Researcher: The target is a glutaredoxin domain-containing protein from Methanomicrobiales.

Target sequence: MAEVIVYSQKEHPQCEELKGVLREQGVSYREINIHNPEAVIALKEQGCTALEPPVISVRSGNRIQNVLTNDDLFWDGTLIREAVLDLAGKTSSVIT

Starting minibinder: QRFEEFFSRRHRRILLRLFRRKASSPAAMRPIVGEEAYERNYRRFGPPFLEALEELWREAAAA

Predicted complex (target, then binder):
Amino acid sequence: MAEVIVYSQKEHPQCEELKGVLREQGVSYREINIHNPEAVIALKEQGCTALEPPVISVRSGNRIQNVLTNDDLFWDGTLIREAVLDLAGKTSSVIT
Amino acid sequence: QRFEEFFSRRHRRILLRLFRRKASSPAAMRPIVGEEAYERNYRRFGPPFLEALEELWREAAAA
Repeated sequence: MAEVIVYSQKEHPQCEELKGVLREQGVSYREINIHNPEAVIALKEQGCTALEPPVISVRSGNRIQNVLTNDDLFWDGTLIREAVLDLAGKTSSVIT
Repeated sequence: QRFEEFFSRRHRRILLRLFRRKASSPAAMRPIVGEEAYERNYRRFGPPFLEALEELWREAAAA
């Protein structure tokens, strides 16, 4: 079972946008403040350091599978919604 | 090409993956990139933006 983890920060519009997409699509996720020491350790274990929020990670089974950072998630200030859904395993139908 | 004016290497990789997995035609590029961002960049930059995106589509389709 895939577990989605969002590393976030208070009063951060991009974090709210990411969480909004996840909620709209019915994706369950855990949220942790990106500055929390637990978050720093977890992100370092995934090879991610010195990151700007939001960061989204997926753990599948016993292995951490994927990470998308702020720089991955946002193009020209706009969330690449389909990248989030693809990461979360929310396979929508082929887009025509 | 002017590809890097619009898309970083990471964004290029992400978009190629999405086009290959989710897009059945060029029309799908718009919703995948984001309708609002697509419109904003096309209005701001014109045909060069569209050309860069179409080049990416052709690369995805060729695989």

Modeller: Every structure here, and every gain, loss or tie, is computed rather than measured.

Researcher: What does p.Ala37Leu do in the binder's fourth helix?

Modeller: Predicted affinity is essentially unchanged, so the starting design remains the incumbent. Leucine rests against the target's Trp75 and Thr78, as alanine does, and contacts gained elsewhere may offset those lost.

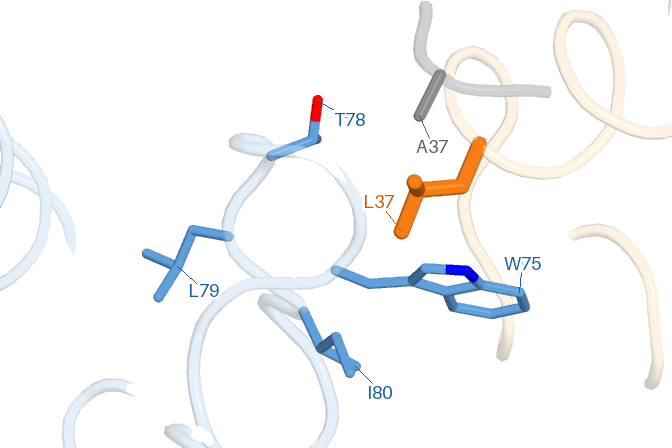
The p.Ala37Leu site near target Trp75 and Thr78, with the old side chain gray, the new one orange and target residues blue. Here and below, any dashes link polar atoms that lie close in one sampled model; the discussion ignores those that don't recur across predictions.

Researcher: And p.Phe7Ala + p.Lys22Tyr + p.Ala37Leu + p.Leu50Arg?

Modeller: This candidate is predicted to bind better and becomes the incumbent. In helix 2, Tyr22 gives up lysine's salt bridge to target Glu82 and hydrogen bonds to Ser92 and Ile95, but hydrogen-bonds to Asp86. Loop residue 7 and Leu37 keep touching target Trp75, while position 50, in helix 5, stays off the interface. No single mutation can take the credit.

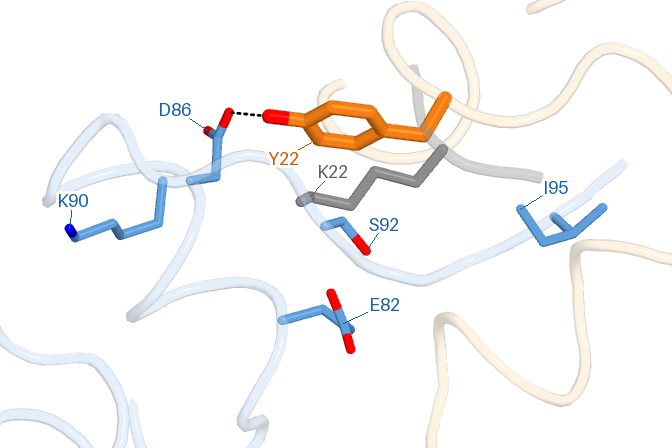
The p.Lys22Tyr site with target Glu82, Asp86, Ser92 and Ile95.

Researcher: How about p.Ile14Tyr + p.Arg21Lys + p.Glu36Tyr + p.Leu37Tyr?

Modeller: Predicted affinity falls sharply, and no reliable complex emerges. In the incumbent, Ile14 touches target Asp72, Arg21 pairs with Asp86, and Glu36 and Leu37 meet Thr78. The bulky tyrosines may crowd helices 2 and 4 against the target, though their effects are inseparable.

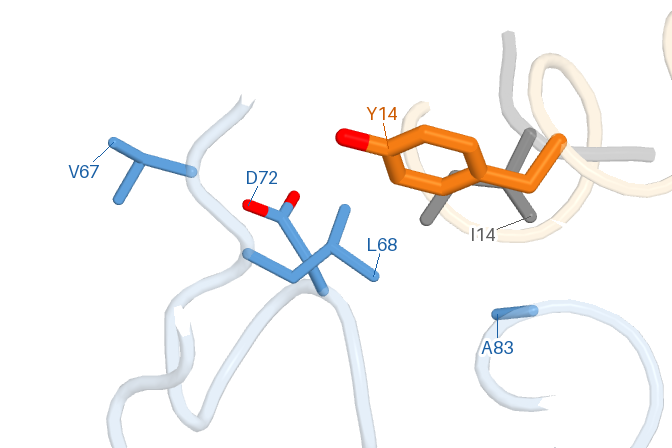
The p.Ile14Tyr site with target Leu68, Asp72 and Ala83.

Researcher: What about p.Ala61Arg, near the end of helix 5?

Modeller: It is more likely to bind, by the model, and is carried forward. Neither side chain makes lasting contact with the target, and binder Phe6 loses a backbone hydrogen bond to target Trp75, so the contacts don't explain the gain.

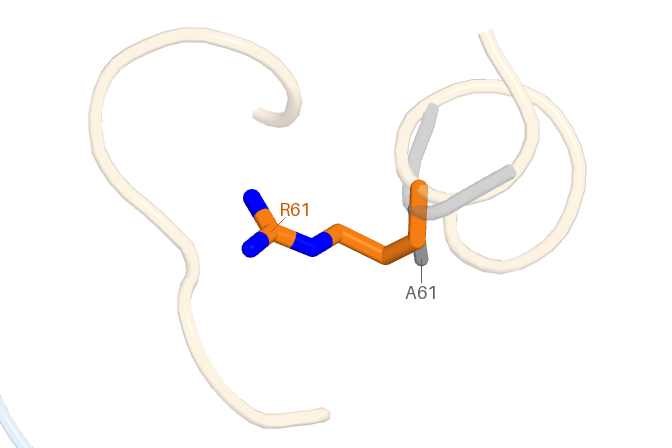
The p.Ala61Arg site, with no target residue close enough to draw.

Researcher: What happens with p.Leu37Val?

Modeller: Predicted affinity falls, so leucine stays. Valine still touches target Trp75 and Thr78. Since alanine ties with leucine earlier, size alone is an unlikely cause; valine's branching next to the backbone may suit this helix poorly.

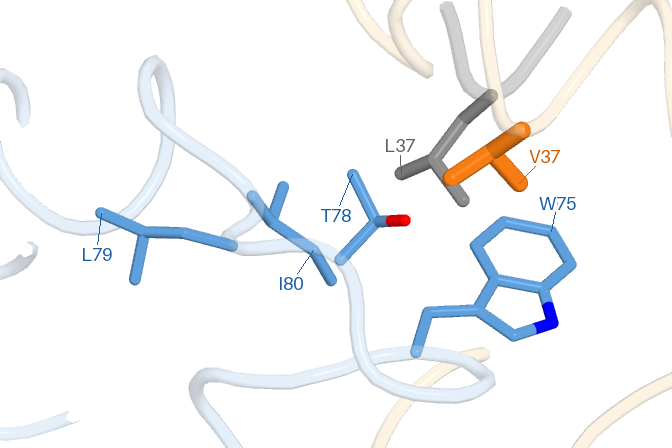
The p.Leu37Val site with target Trp75 and Thr78.

Researcher: And p.Leu18Tyr, in helix 2?

Modeller: The candidate is predicted to bind far worse, with no dependable placement on the target. Leu18 nestles against target Glu82, Ala83 and Asp86, where a long, rigid phenol ring probably lacks room.

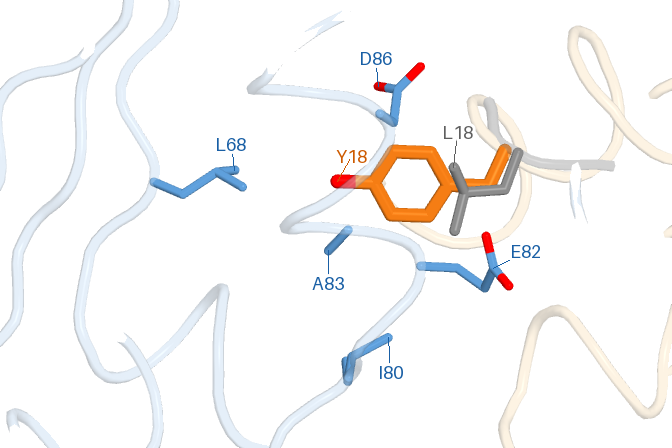
The p.Leu18Tyr site with target Glu82, Ala83 and Asp86.

Researcher: What does p.Ala27Leu do in helix 3?

Modeller: It is predicted to bind about as well, and the incumbent stands. Neither residue engages the target consistently, so the added hydrophobic surface apparently goes unused.

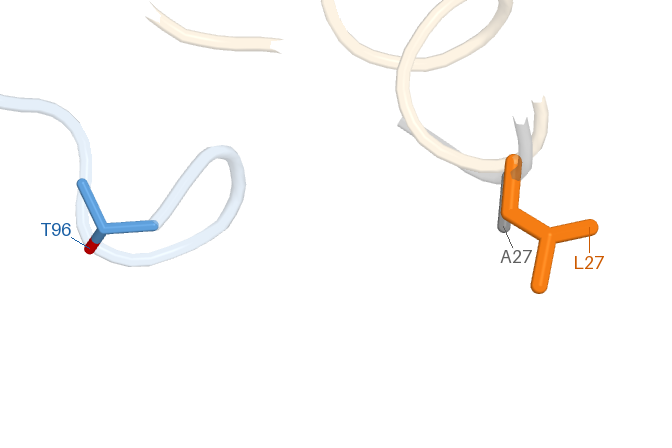
The p.Ala27Leu site near target Thr96.

Researcher: How does p.Phe6Val + p.Tyr22Glu + p.Ala27Gly + p.Pro31Met fare?

Modeller: It is much less likely to bind, by the model. Glu22 loses tyrosine's hydrogen bond to target Asp86 and brings negative charge near Glu82, a plausible repulsion. In helix 3, Met31 loses proline's contact with target Val94, and glycine may loosen the fold. Position 6, in helix 1, only grazes Trp75 either way. Any of these could contribute.

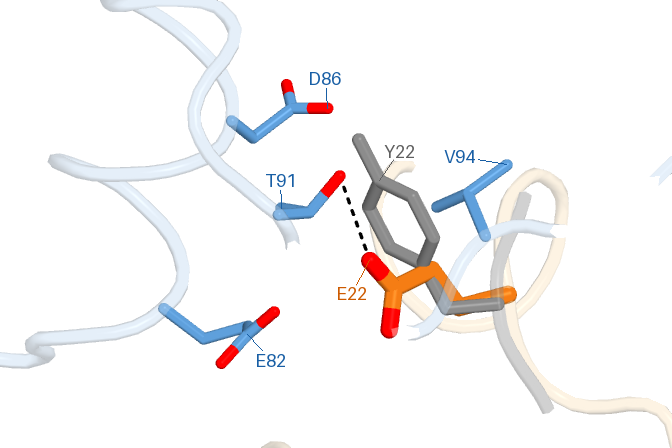
The p.Tyr22Glu site with target Glu82, Asp86 and Thr91.

Researcher: And p.Leu15Phe + p.Val33Ala + p.Leu37Asp + p.Asn41Leu?

Modeller: Predicted affinity drops steeply, leaving no trustworthy arrangement. The incumbent's Leu15, Val33 and Leu37 gather around target Trp75 from separate helices, with Asn41 at the fringe. Reshaping that nonpolar pocket while adding a charge probably spoils the fit.

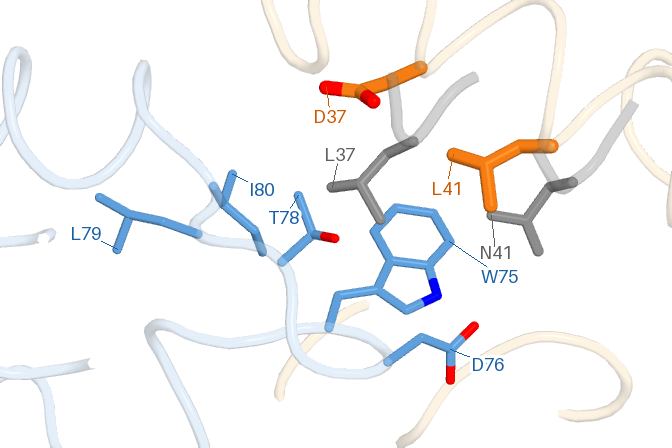
The p.Leu37Asp + p.Asn41Leu sites, laid onto the incumbent's pose, with target Trp75, Asp76 and Thr78.

Researcher: What about p.His11Gln, in helix 2?

Modeller: It is predicted to bind worse. Glutamine keeps histidine's hydrogen bonds to the backbone of target Asp71 and Phe74, and still touches Trp75. The contacts leave the loss unexplained, though a rigid ring may hold that geometry better.

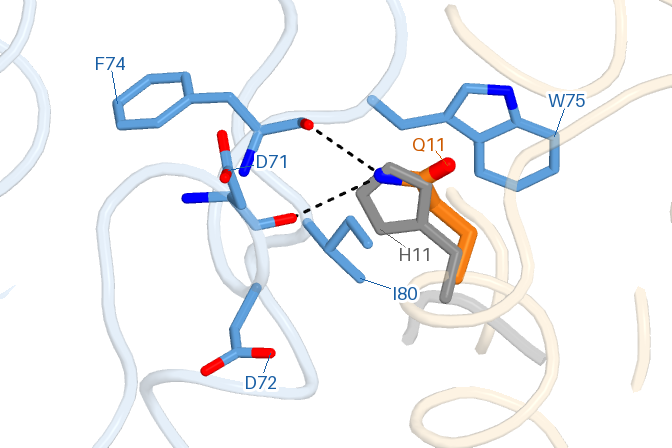
The p.His11Gln site with target Asp71, Phe74 and Trp75.

Researcher: And p.Glu36Leu, in helix 4?

Modeller: Binding becomes far less likely, by the model, which cannot place the binder with confidence. Glu36 lies against target Thr78. This spot may need a polar side chain, but that modest contact hardly explains so large a loss.

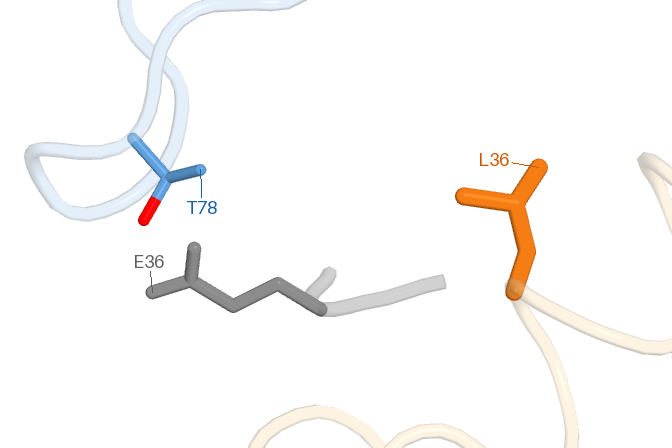
The p.Glu36Leu site, laid onto the incumbent's pose, beside target Thr78.

Researcher: What does p.Leu37Glu do?

Modeller: Predicted affinity falls a long way. Glutamate hydrogen-bonds to target Trp75 but leaves Thr78 and sits near the like-charged Asp76. Binder Arg40 also loses its hydrogen bond to the Asp76 backbone. Repulsion probably outweighs the new bond.

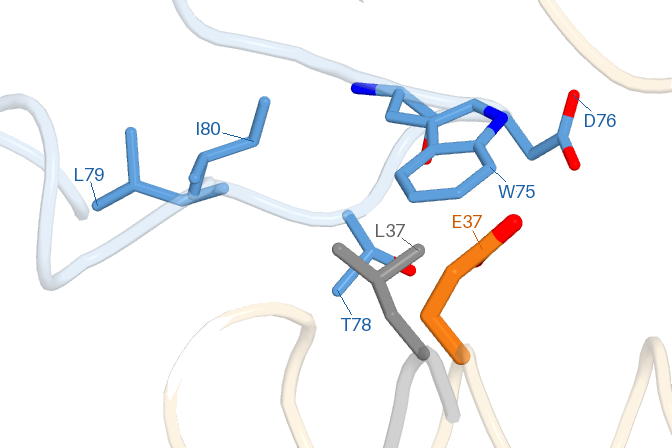
The p.Leu37Glu site with target Trp75, Asp76 and Thr78.

Researcher: How about p.Arg10Met + p.Leu37Phe + p.Arg40Glu + p.Phe49Leu?

Modeller: This candidate is predicted to bind much worse, and its docking is unresolved. It removes the side chains behind Arg10's salt bridge to target Asp72 and Arg40's hydrogen bonds to Asp76 and Thr78, and reshapes positions 37 and 49 beside Trp75. Losing positive charge on this acidic surface is one plausible cause.

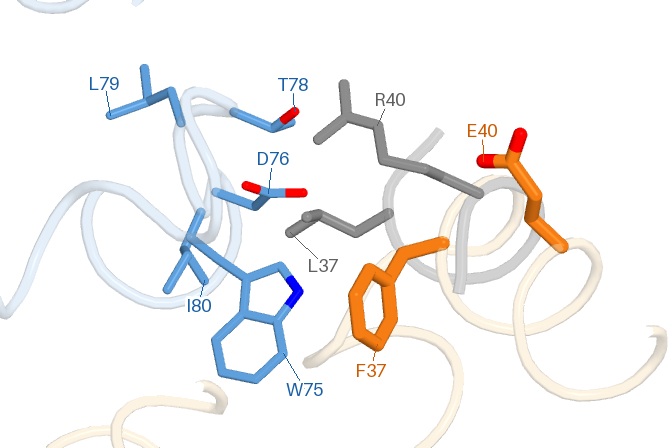
The p.Leu37Phe + p.Arg40Glu sites with target Trp75, Asp76 and Thr78.

Researcher: And p.Ala7Tyr + p.Ser25Arg + p.Ala28Glu + p.Leu37Pro?

Modeller: Predicted affinity plunges, with no credible complex. In the incumbent, Ala7 and Leu37 touch target Trp75, while loop residue Ser25 and helix 3's Ala28 have little or no contact. Proline may disrupt helix 4, though the other mutations cannot be cleared.

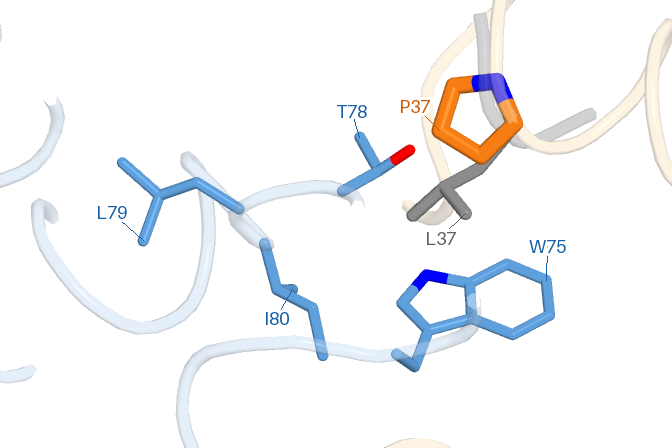
The p.Leu37Pro site with target Trp75 and Thr78.

Researcher: What happens with p.Ile14Val, in helix 2?

Modeller: Predicted affinity rises, making this the incumbent. Valine keeps isoleucine's contact with target Asp72 and gives up Leu68, while binder Arg10 gains packing against Asp72 and His11 against Phe74. The smaller side chain may let the helix settle closer.

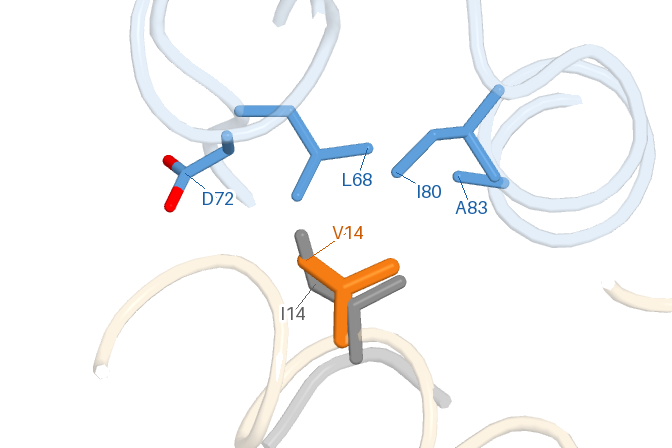
The p.Ile14Val site with target Leu68 and Asp72.

Researcher: And p.Phe3Arg + p.Arg21Asn + p.Glu36Lys + p.Arg40Leu?

Modeller: It is predicted to bind far worse. Position 3, in helix 1, leaves target Trp75, Asn21 cannot keep the salt bridge to Asp86, and Lys36 leaves Thr78. Leu40 cannot make arginine's hydrogen bonds to Thr78 and the backbone of Trp75 and Asp76. The losses probably add up.

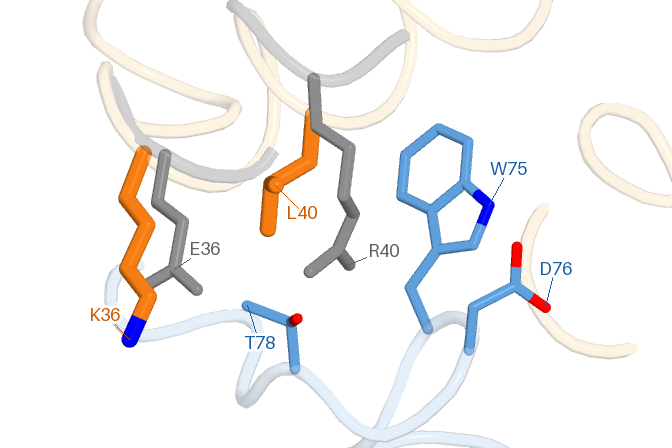
The p.Glu36Lys + p.Arg40Leu sites with target Trp75, Asp76 and Thr78.

Researcher: What about p.Arg10Thr, in helix 2?

Modeller: By the model, it is less likely to bind, so arginine stays. Threonine still touches target Asp71 and Asp72 but loses the salt bridge to Asp72, suggesting that charge matters here beyond simple contact.

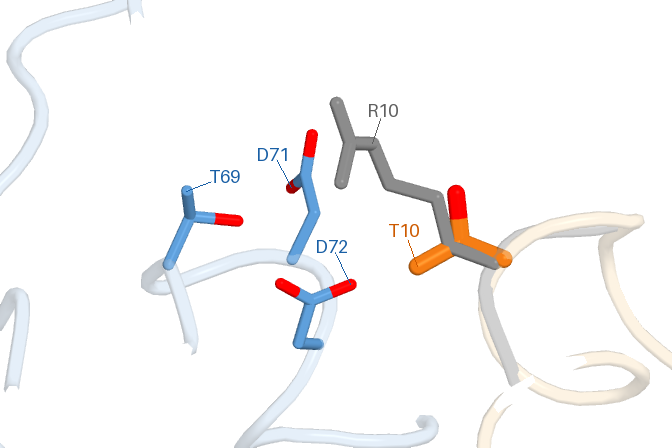
The p.Arg10Thr site with target Asp71 and Asp72.

Researcher: Which design is best overall?

Modeller: The one carrying p.Phe7Ala + p.Ile14Val + p.Lys22Tyr + p.Ala37Leu + p.Leu50Arg + p.Ala61Arg. It is predicted to bind far better than the start, with a confidently modelled interface.

Final sequence: QRFEEFASRRHRRVLLRLFRRYASSPAAMRPIVGEELYERNYRRFGPPFREALEELWREARAA

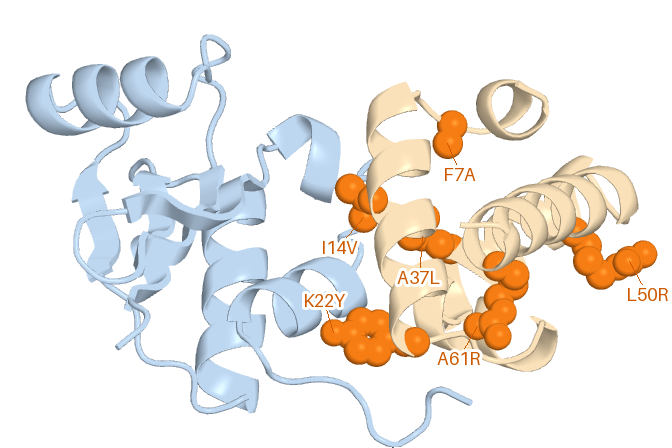
The whole final complex, target pale blue and binder pale orange, with side chains that differ from the start as orange spheres.

Researcher: What does this target want from a binder?

Modeller: The predictions favor a largely nonpolar pocket around target Trp75, built from binder Phe3, Ala7, Leu15, Val33, Leu37 and Phe49, with Asn41 alongside and His11 hydrogen-bonding to the nearby target backbone. They also favor positive charge facing the target's acids: Arg10 and Arg13 at Asp72, and Arg17 and Arg21 at Asp86, which Tyr22 also hydrogen-bonds. Binder Arg40 and Glu36 hold the loop around target Thr78. Of these, only positions 10, 11, 36 and 37 have support from single mutations.

Along helix 2, modest aliphatic side chains do best, with valine at 14 and leucine at 18. The predictions argue against tyrosine at 18, leucine at 36, valine or glutamate at 37 and, less certainly, an acid at 22 or 40, where the target is already negatively charged.